# Fitting a helical minibinder to the strands of YqfC

The chemical problem at this site is how to lay helices against β-strands and their adjoining loops, where greasy side chains sit beside polar backbone groups. Covering the former releases water favorably, but burying the latter is costly unless they find hydrogen-bond partners. The target is the sporulation protein YqfC from a Clostridiales bacterium, possibly a single domain of it. None of these binders has been made or assayed, and every structure and outcome is computed.

Target sequence: MNKKNDLKKDISDAFEIPKEIVLDMPFISLRGNNEAVVENYKGIIEYSSEKIRINTTIGILKFTGSKLAIKCIDLNNIIIIGCISQMEFL

Starting minibinder, 89 residues: MEELKKKVFARFLTILQSFIQSDDPELSFASIQLLVFFQNALNNNSELDEKKFREIISGLDEEDKDQLKELYEKQKEIFDAFMKRVKAN

Predicted starting complex, target first:
Amino acid sequence: MNKKNDLKKDISDAFEIPKEIVLDMPFISLRGNNEAVVENYKGIIEYSSEKIRINTTIGILKFTGSKLAIKCIDLNNIIIIGCISQMEFL
Amino acid sequence: MEELKKKVFARFLTILQSFIQSDDPELSFASIQLLVFFQNALNNNSELDEKKFREIISGLDEEDKDQLKELYEKQKEIFDAFMKRVKAN
Repeated sequence: MNKKNDLKKDISDAFEIPKEIVLDMPFISLRGNNEAVVENYKGIIEYSSEKIRINTTIGILKFTGSKLAIKCIDLNNIIIIGCISQMEFL
Repeated sequence: MEELKKKVFARFLTILQSFIQSDDPELSFASIQLLVFFQNALNNNSELDEKKFREIISGLDEEDKDQLKELYEKQKEIFDAFMKRVKAN
């Protein structure tokens, strides 16, 4: 039985799995209550001037407010502007 | 299959970018709603809902409606071809 190789493999597996999960996490930044940047989103579930719901790897991210709009969007990033009153993960 | 859906979504986003970036806020807002419309149908493997499409563009002037209707018909052809591939395994 090759115990040394088994231990080495176990340690390697632990390091690899968490790293891949971290790379998929959303990064969210706020500038006051007027702008939010969401990086690494999975999709947009709902889009209105009062409510925006975004799918992420760690749950549905919901912005509530008024005059909400997506200023910019690409495959990885969403910039939301408006008057943000609430941000929550569902 | 999920990689292929991502490429189809990227195509929708590319085609809609000029409308999303329009100085007309009603056109920009409707175009993002249309992007979400395509994304949801793609992710749910569902047919495109003509009624929902008409609701999204209903507040736009006739020139903008005509532009988005033309875009919709072209993208429907691509969408239907993709869904046929999904059904065929």

At the outset, binder helix 1 lies against target Ile73, Asp74 and Leu75. Helix 2 follows the target strand from Gly43 to Ser48 and also reaches target Ile70. Each variant is built on, and compared with, the best design so far, which I call the template. All replacements are in the binder.

## The two contact helices

With p.Phe29His, the binder is predicted to hold the target more loosely. Phe29, in helix 2, rests against target Tyr47 and Ser48, whereas the smaller, more polar imidazole keeps only Tyr47. Binder Gln33 also slips off that tyrosine. The likely trouble is that contact is lost here with nothing gained elsewhere, and the template stays as it is.

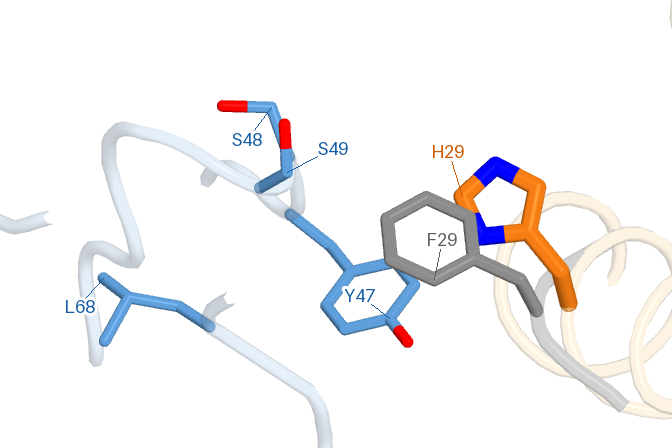
The p.Phe29His site with target Tyr47, Ser48, Ser49 and Leu68; in all close-ups the old side chain is gray, the new one orange and the target's residues blue. Here and below, any dashes link polar atoms that lie close in one sampled model; the text goes by what most predictions agree on, which may be fewer bonds.

Set against the template, p.Asn40Ala ranks lower for predicted binding. Asn40 of helix 2 only grazes target Ile44 and Ile45, and alanine makes no lasting contact at all. Binder Gln33 again leaves target Tyr47. Even a glancing amide may help seat the helix along the strand, and Asn40 is kept.

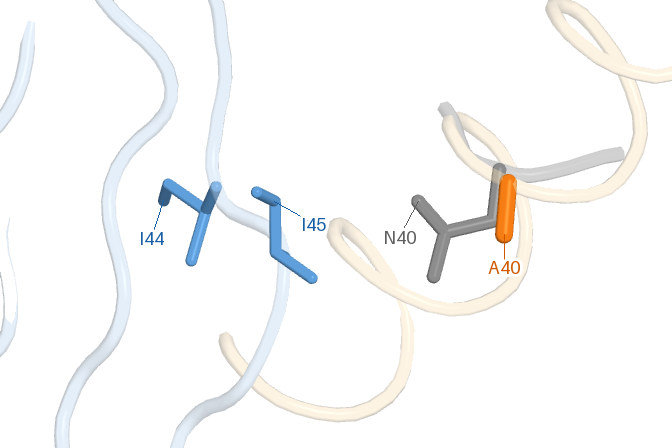
The p.Asn40Ala replacement beside target Ile44 and Ile45.

Next comes p.Ala10Asp, and modelled binding holds steady. Either residue at this helix 1 position leans on target Leu75, presumably leaving the carboxylate some access to water. Binder Phe9 picks up target Ile44, binder Leu35 reaches target Ile73, and binder Gln33 trades its packing against target Tyr47 for a hydrogen bond to that residue's backbone. With no net benefit, Ala10 remains.

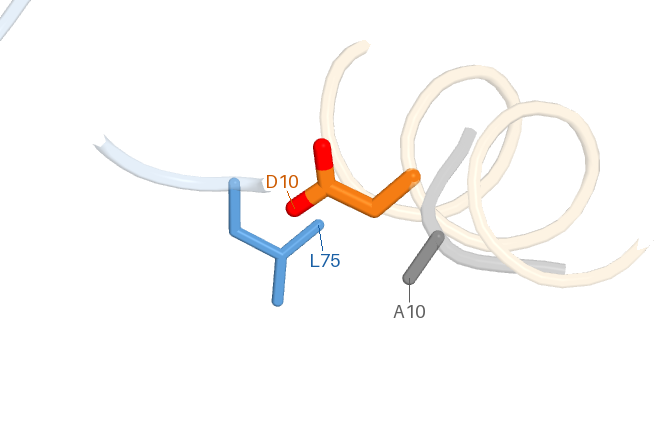
The p.Ala10Asp replacement beside target Leu75.

## Helix 2 along the strand

When p.Ile32Ser and p.Gln39Glu are made together, predicted affinity falls steeply. In the template, Ile32 sits against target Tyr47 and Ile70, while Gln39 covers target Gly43 and hydrogen-bonds to the backbone of target Ile44. The variant cannot be placed reliably, so it has no contacts to read. Serine removes hydrophobic bulk and glutamate swaps a hydrogen-bond donor for a charge; either could be responsible, and neither is kept.

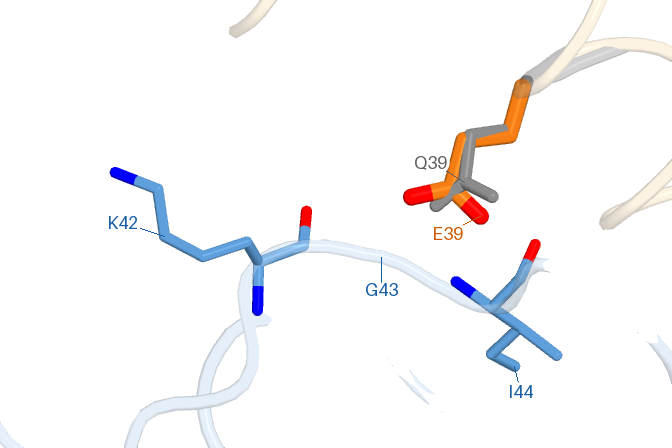
The p.Gln39Glu replacement near target Lys42, Gly43 and Ile44, with the variant laid onto the earlier design's pose.

The model suggests that p.Gln39Asn leaves affinity higher than before. Asparagine, one methylene shorter, keeps the hydrogen bond to the backbone of target Ile44 but gives up target Gly43. Binder Val36 now reaches target Ile45, although binder Gln33 comes off target Tyr47. My reading is that the shorter amide makes the same bond with less flexibility to freeze, and perhaps lets the helix settle closer. This variant becomes the template.

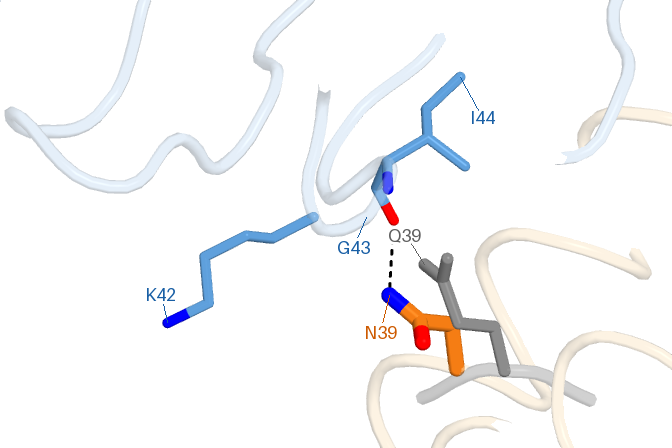
The p.Gln39Asn replacement with target Lys42, Gly43 and Ile44.

A binder carrying p.Phe29Met should bind far less avidly than this template. A flexible thioether replaces the flat ring that lay against target Tyr47 and Ser48, and no dependable arrangement of the complex emerges. Hydrophobicity alone seems insufficient here, so Phe29 stays.

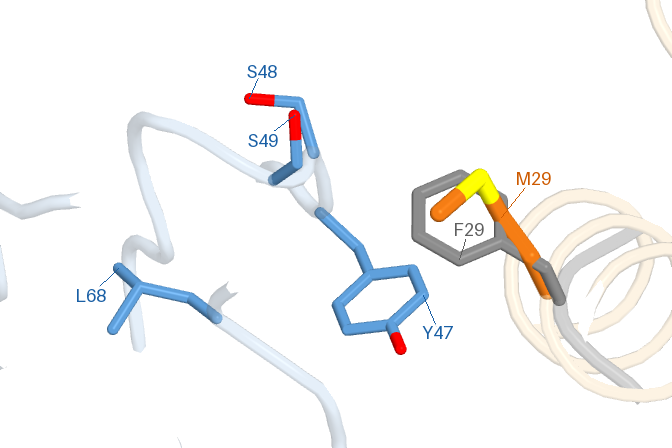
The p.Phe29Met site with target Tyr47, Ser48, Ser49 and Leu68.

As for p.Ile32Leu, the prediction is much looser binding. Leucine still touches target Tyr47 and Ile70, just as isoleucine does, but over on helix 1, binder Leu13 loses target Leu75 and binder Ile20 loses target Ile73. Moving the branch point outward by one carbon may alter how the two helices sit together on the target. The template keeps Ile32.

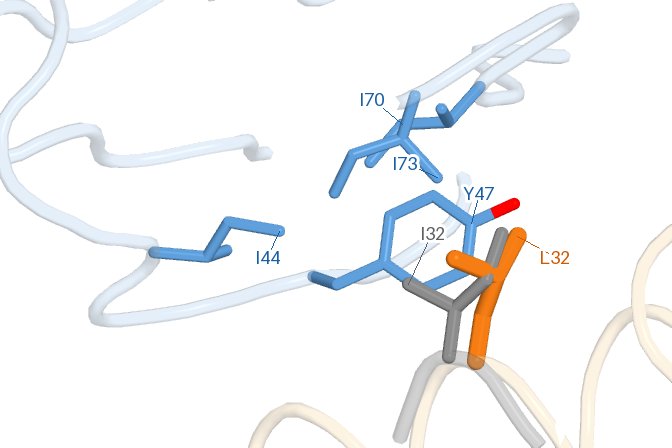
The p.Ile32Leu replacement among target Ile44, Tyr47, Ile70 and Ile73.

Compared with the template, p.Phe29Gln ranks about equally for predicted binding. Glutamine merely brushes target Tyr47 and lets go of Ser48, and the binder shifts. In the new pose, binder Glu2 forms a salt bridge with target Lys42, while binder Lys6 meets target Ile21 and hydrogen-bonds to the backbone of target Tyr41. These gains may offset the missing ring, but the variant is not adopted.

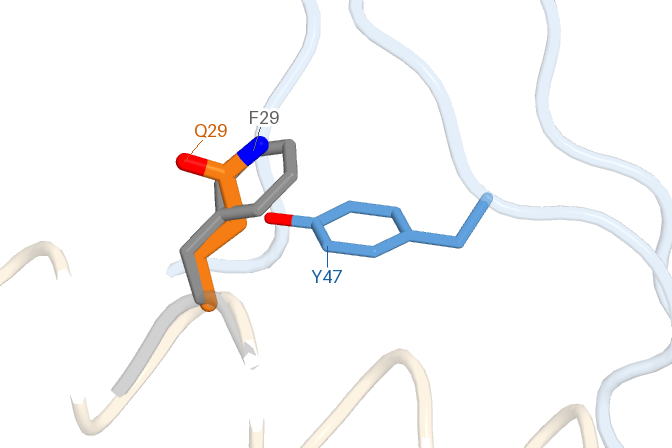
The p.Phe29Gln replacement near target Tyr47, with the old binder laid onto the new pose.

On trying p.Phe29Ile, computed binding drops sharply. The phenyl contacts with target Tyr47 and Ser48 give way to a complex too uncertain to interpret. Isoleucine's β-branched shape may suit this spot poorly, though nothing here explains why it fares so much worse than glutamine. Phe29 is retained.

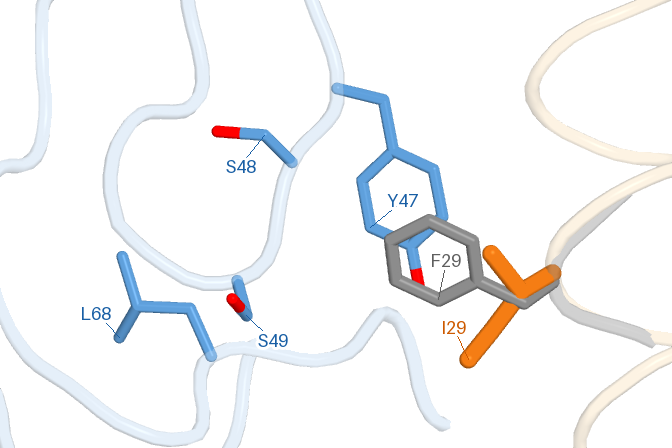
The p.Phe29Ile site with target Tyr47, Ser48, Ser49 and Leu68, the variant laid onto the earlier design's pose.

## Helix 1 and the ends of the interface

As a result of p.Phe9Tyr, predicted affinity increases greatly. In the template, Phe9 of helix 1 nestles against target Tyr41 and Leu75. Tyrosine keeps both, adds target Gly43, and forms hydrogen bonds to target Tyr41 and the backbone of target Ile44. Since the only chemical difference is a hydroxyl, I infer that the ring holds this group just where the target offers polar partners. The variant is the new template.

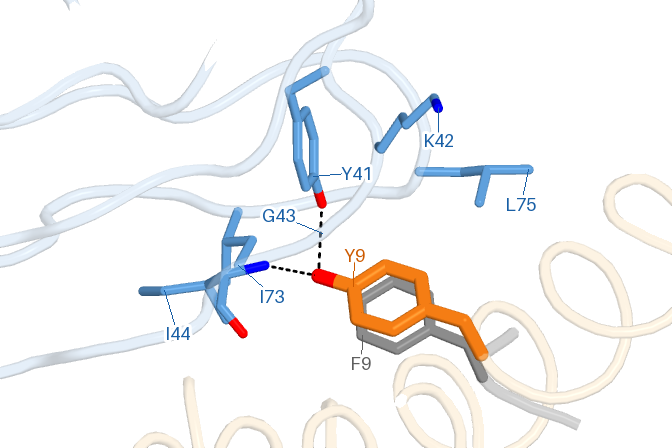
The p.Phe9Tyr replacement with target Tyr41, Lys42, Gly43, Ile44, Ile73 and Leu75.

In the model, p.Glu2Asp leaves affinity about where it was. Near the start of helix 1, both acids have only fleeting contact with target Lys42. The charge is preserved, and its reach seems to matter little in so peripheral a spot. Glu2 stays.

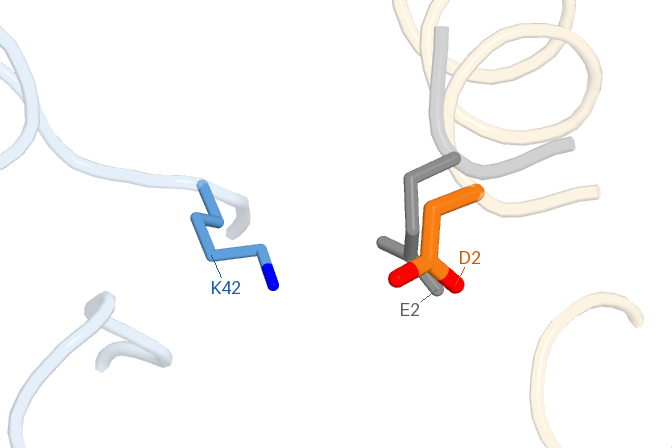
The p.Glu2Asp replacement near target Lys42.

The binder with p.Phe29Tyr should bind about as avidly as the template. Back on helix 2, the phenol keeps target Tyr47 but loses Ser48, and this hydroxyl finds no hydrogen-bond partner on the target. The pose moves, bringing binder Lys6 against target Ile21, Leu23 and Lys42 and drawing binder Tyr9 off target Leu75. As with glutamine, gains at the far end may balance the local loss. The template is unchanged.

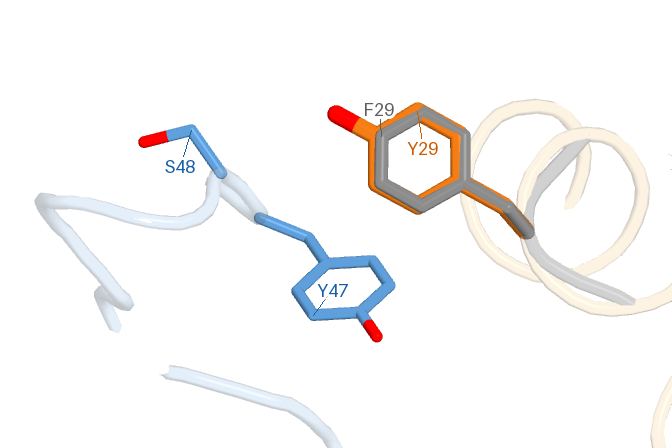
The p.Phe29Tyr replacement by target Tyr47 and Ser48, with the old binder laid onto the new pose.

With p.Tyr9Asn, the predicted grip is far looser. Asparagine holds none of the tyrosine's contacts with target Tyr41, Gly43, Ile44 or Leu75. Helix 2 suffers too: binder Leu35 leaves target Ile44, binder Val36 leaves target Glu46, and binder Asn39 loses its hydrogen bond to the strand. A polar group apparently needs the ring's reach and bulk to be useful here, and Tyr9 is kept.

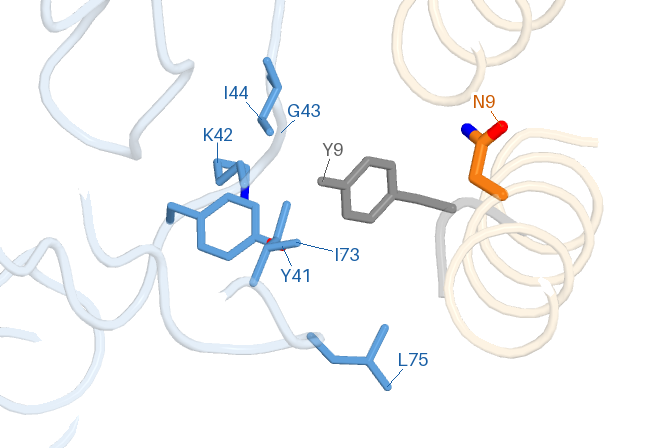
The p.Tyr9Asn site with target Tyr41, Lys42, Gly43, Ile44, Ile73 and Leu75.

Measured against the template in the model, p.Tyr9Trp ranks far lower for binding. The indole lies against target Tyr41 and Ile44 but forfeits the hydrogen bonds, along with target Gly43 and Leu75. Binder Leu35 moves from target Ile44 to Ile73, and binder Asn39 gains target Gly43. A larger ring seems no substitute for a well-placed hydroxyl, so Tyr9 remains.

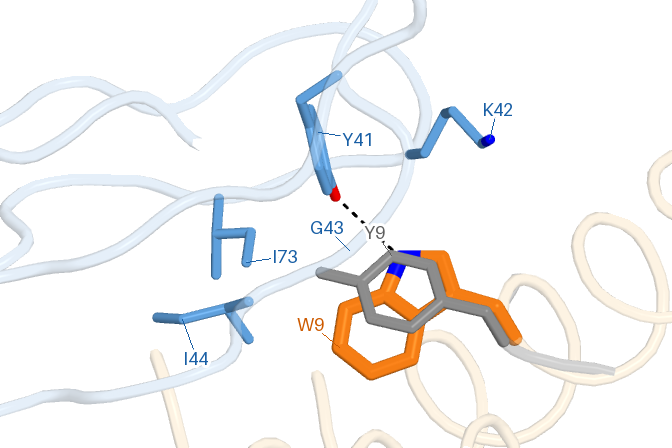
The p.Tyr9Trp replacement with target Tyr41, Lys42, Gly43, Ile44 and Ile73, the old binder laid onto the new pose.

## The central strand and the periphery

Combining p.Arg11Thr with p.Val36Ala makes modelled binding rise. Arg11 in helix 1 has no persistent partner, whereas threonine touches Ala14 in a target helix. In helix 2, alanine keeps valine's contacts with target Ile44, Ile45 and Glu46. Binder Gln33 regains target Tyr47, and binder Asn40 now rests on target Ile45 instead of hydrogen-bonding to its backbone. Target Ile73 loses binder Leu13 and its backbone hydrogen bond from binder Gln17.

The new threonine contact or a closer approach allowed by alanine could account for the gain, but neither replacement is examined alone. Both enter the template.

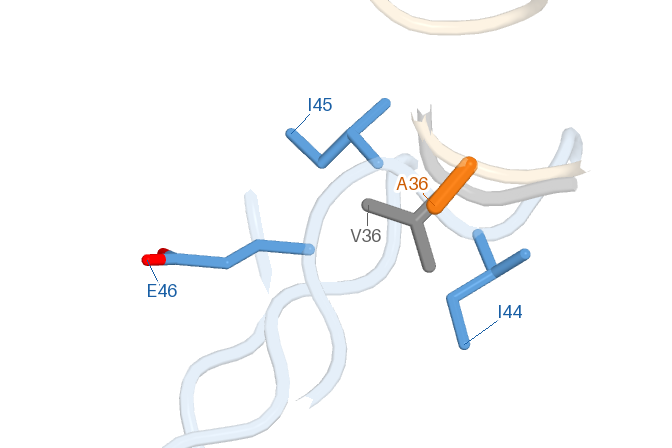
The p.Val36Ala replacement against target Ile44, Ile45 and Glu46, with the old binder laid onto the new pose.

After p.Lys6Ile and p.Arg85Ile together, predicted affinity holds. Lys6 of helix 1 lies among target Ile21, Leu23, Lys42 and Leu75 and hydrogen-bonds to the backbones of target Tyr41, Lys42 and Leu75; isoleucine retains only Ile21. In helix 4, Arg85 has no regular target contact, and its replacement just skims target Ile11. The contacts do not explain why losing so much costs so little, and the two effects cannot be separated. Neither is carried forward.

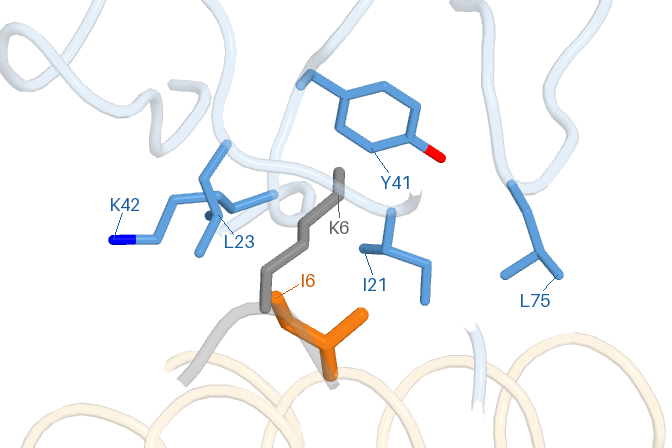
The p.Lys6Ile replacement with target Ile21, Leu23, Tyr41, Lys42 and Leu75.

The model suggests that p.Ala36Phe leaves affinity far lower than before. Ala36 sits directly over target Ile44, Ile45 and Glu46, and with phenylalanine there the binder finds no convincing placement. A gap that accepts valine or alanine probably has no room for a phenyl ring. Ala36 stays.

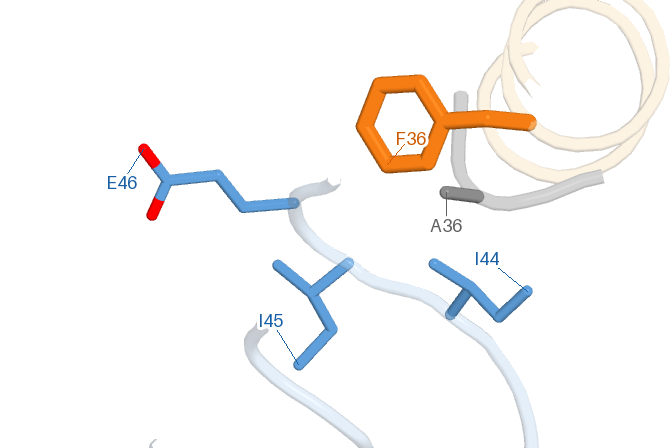
The p.Ala36Phe site against target Ile44, Ile45 and Glu46.

## The interface as a whole

The best design carries p.Phe9Tyr, p.Arg11Thr, p.Val36Ala and p.Gln39Asn. It is predicted to bind far better than the starting binder, and its interface is modelled with confidence.

Final sequence: MEELKKKVYATFLTILQSFIQSDDPELSFASIQLLAFFNNALNNNSELDEKKFREIISGLDEEDKDQLKELYEKQKEIFDAFMKRVKAN

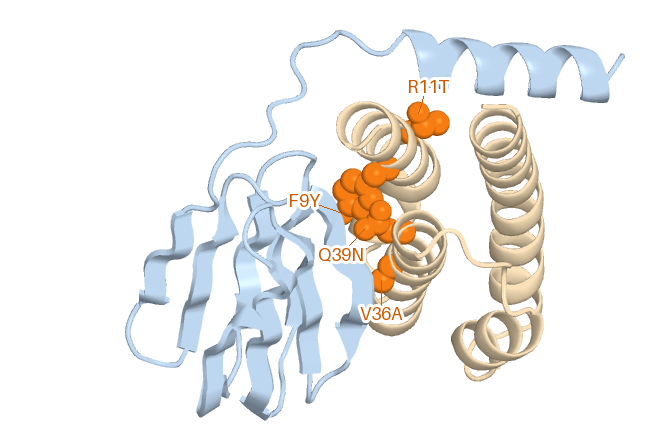
The final complex, with the target pale blue, the binder pale orange and the side chains that differ from the start as orange spheres.

The predictions favor a binder that pairs hydrogen bonds to the backbone of target Ile44 with closely fitted packing around it. Binder position 9 wants tyrosine, which also engages target Tyr41, and position 39 prefers the short amide of asparagine. Position 32 wants isoleucine against target Tyr47 and Ile70, with phenylalanine at 29 alongside; glutamine or tyrosine at 29 is tolerated, with a shifted pose. Position 36 is best kept small, with alanine favored in combination with Thr11, and Asn40 is worth retaining beside target Ile45. Binder Leu13 and Ile20 cover the target patch from Ile73 to Leu75, though neither is varied, while positions 2 and 10 accept aspartate.

The predictions argue against asparagine or tryptophan at binder position 9, histidine, methionine or isoleucine at 29, leucine at 32, phenylalanine at 36, alanine at 40, and the pairing of Ser32 with Glu39. On this surface, they favor precise shape and well-placed polar groups over added hydrophobic bulk.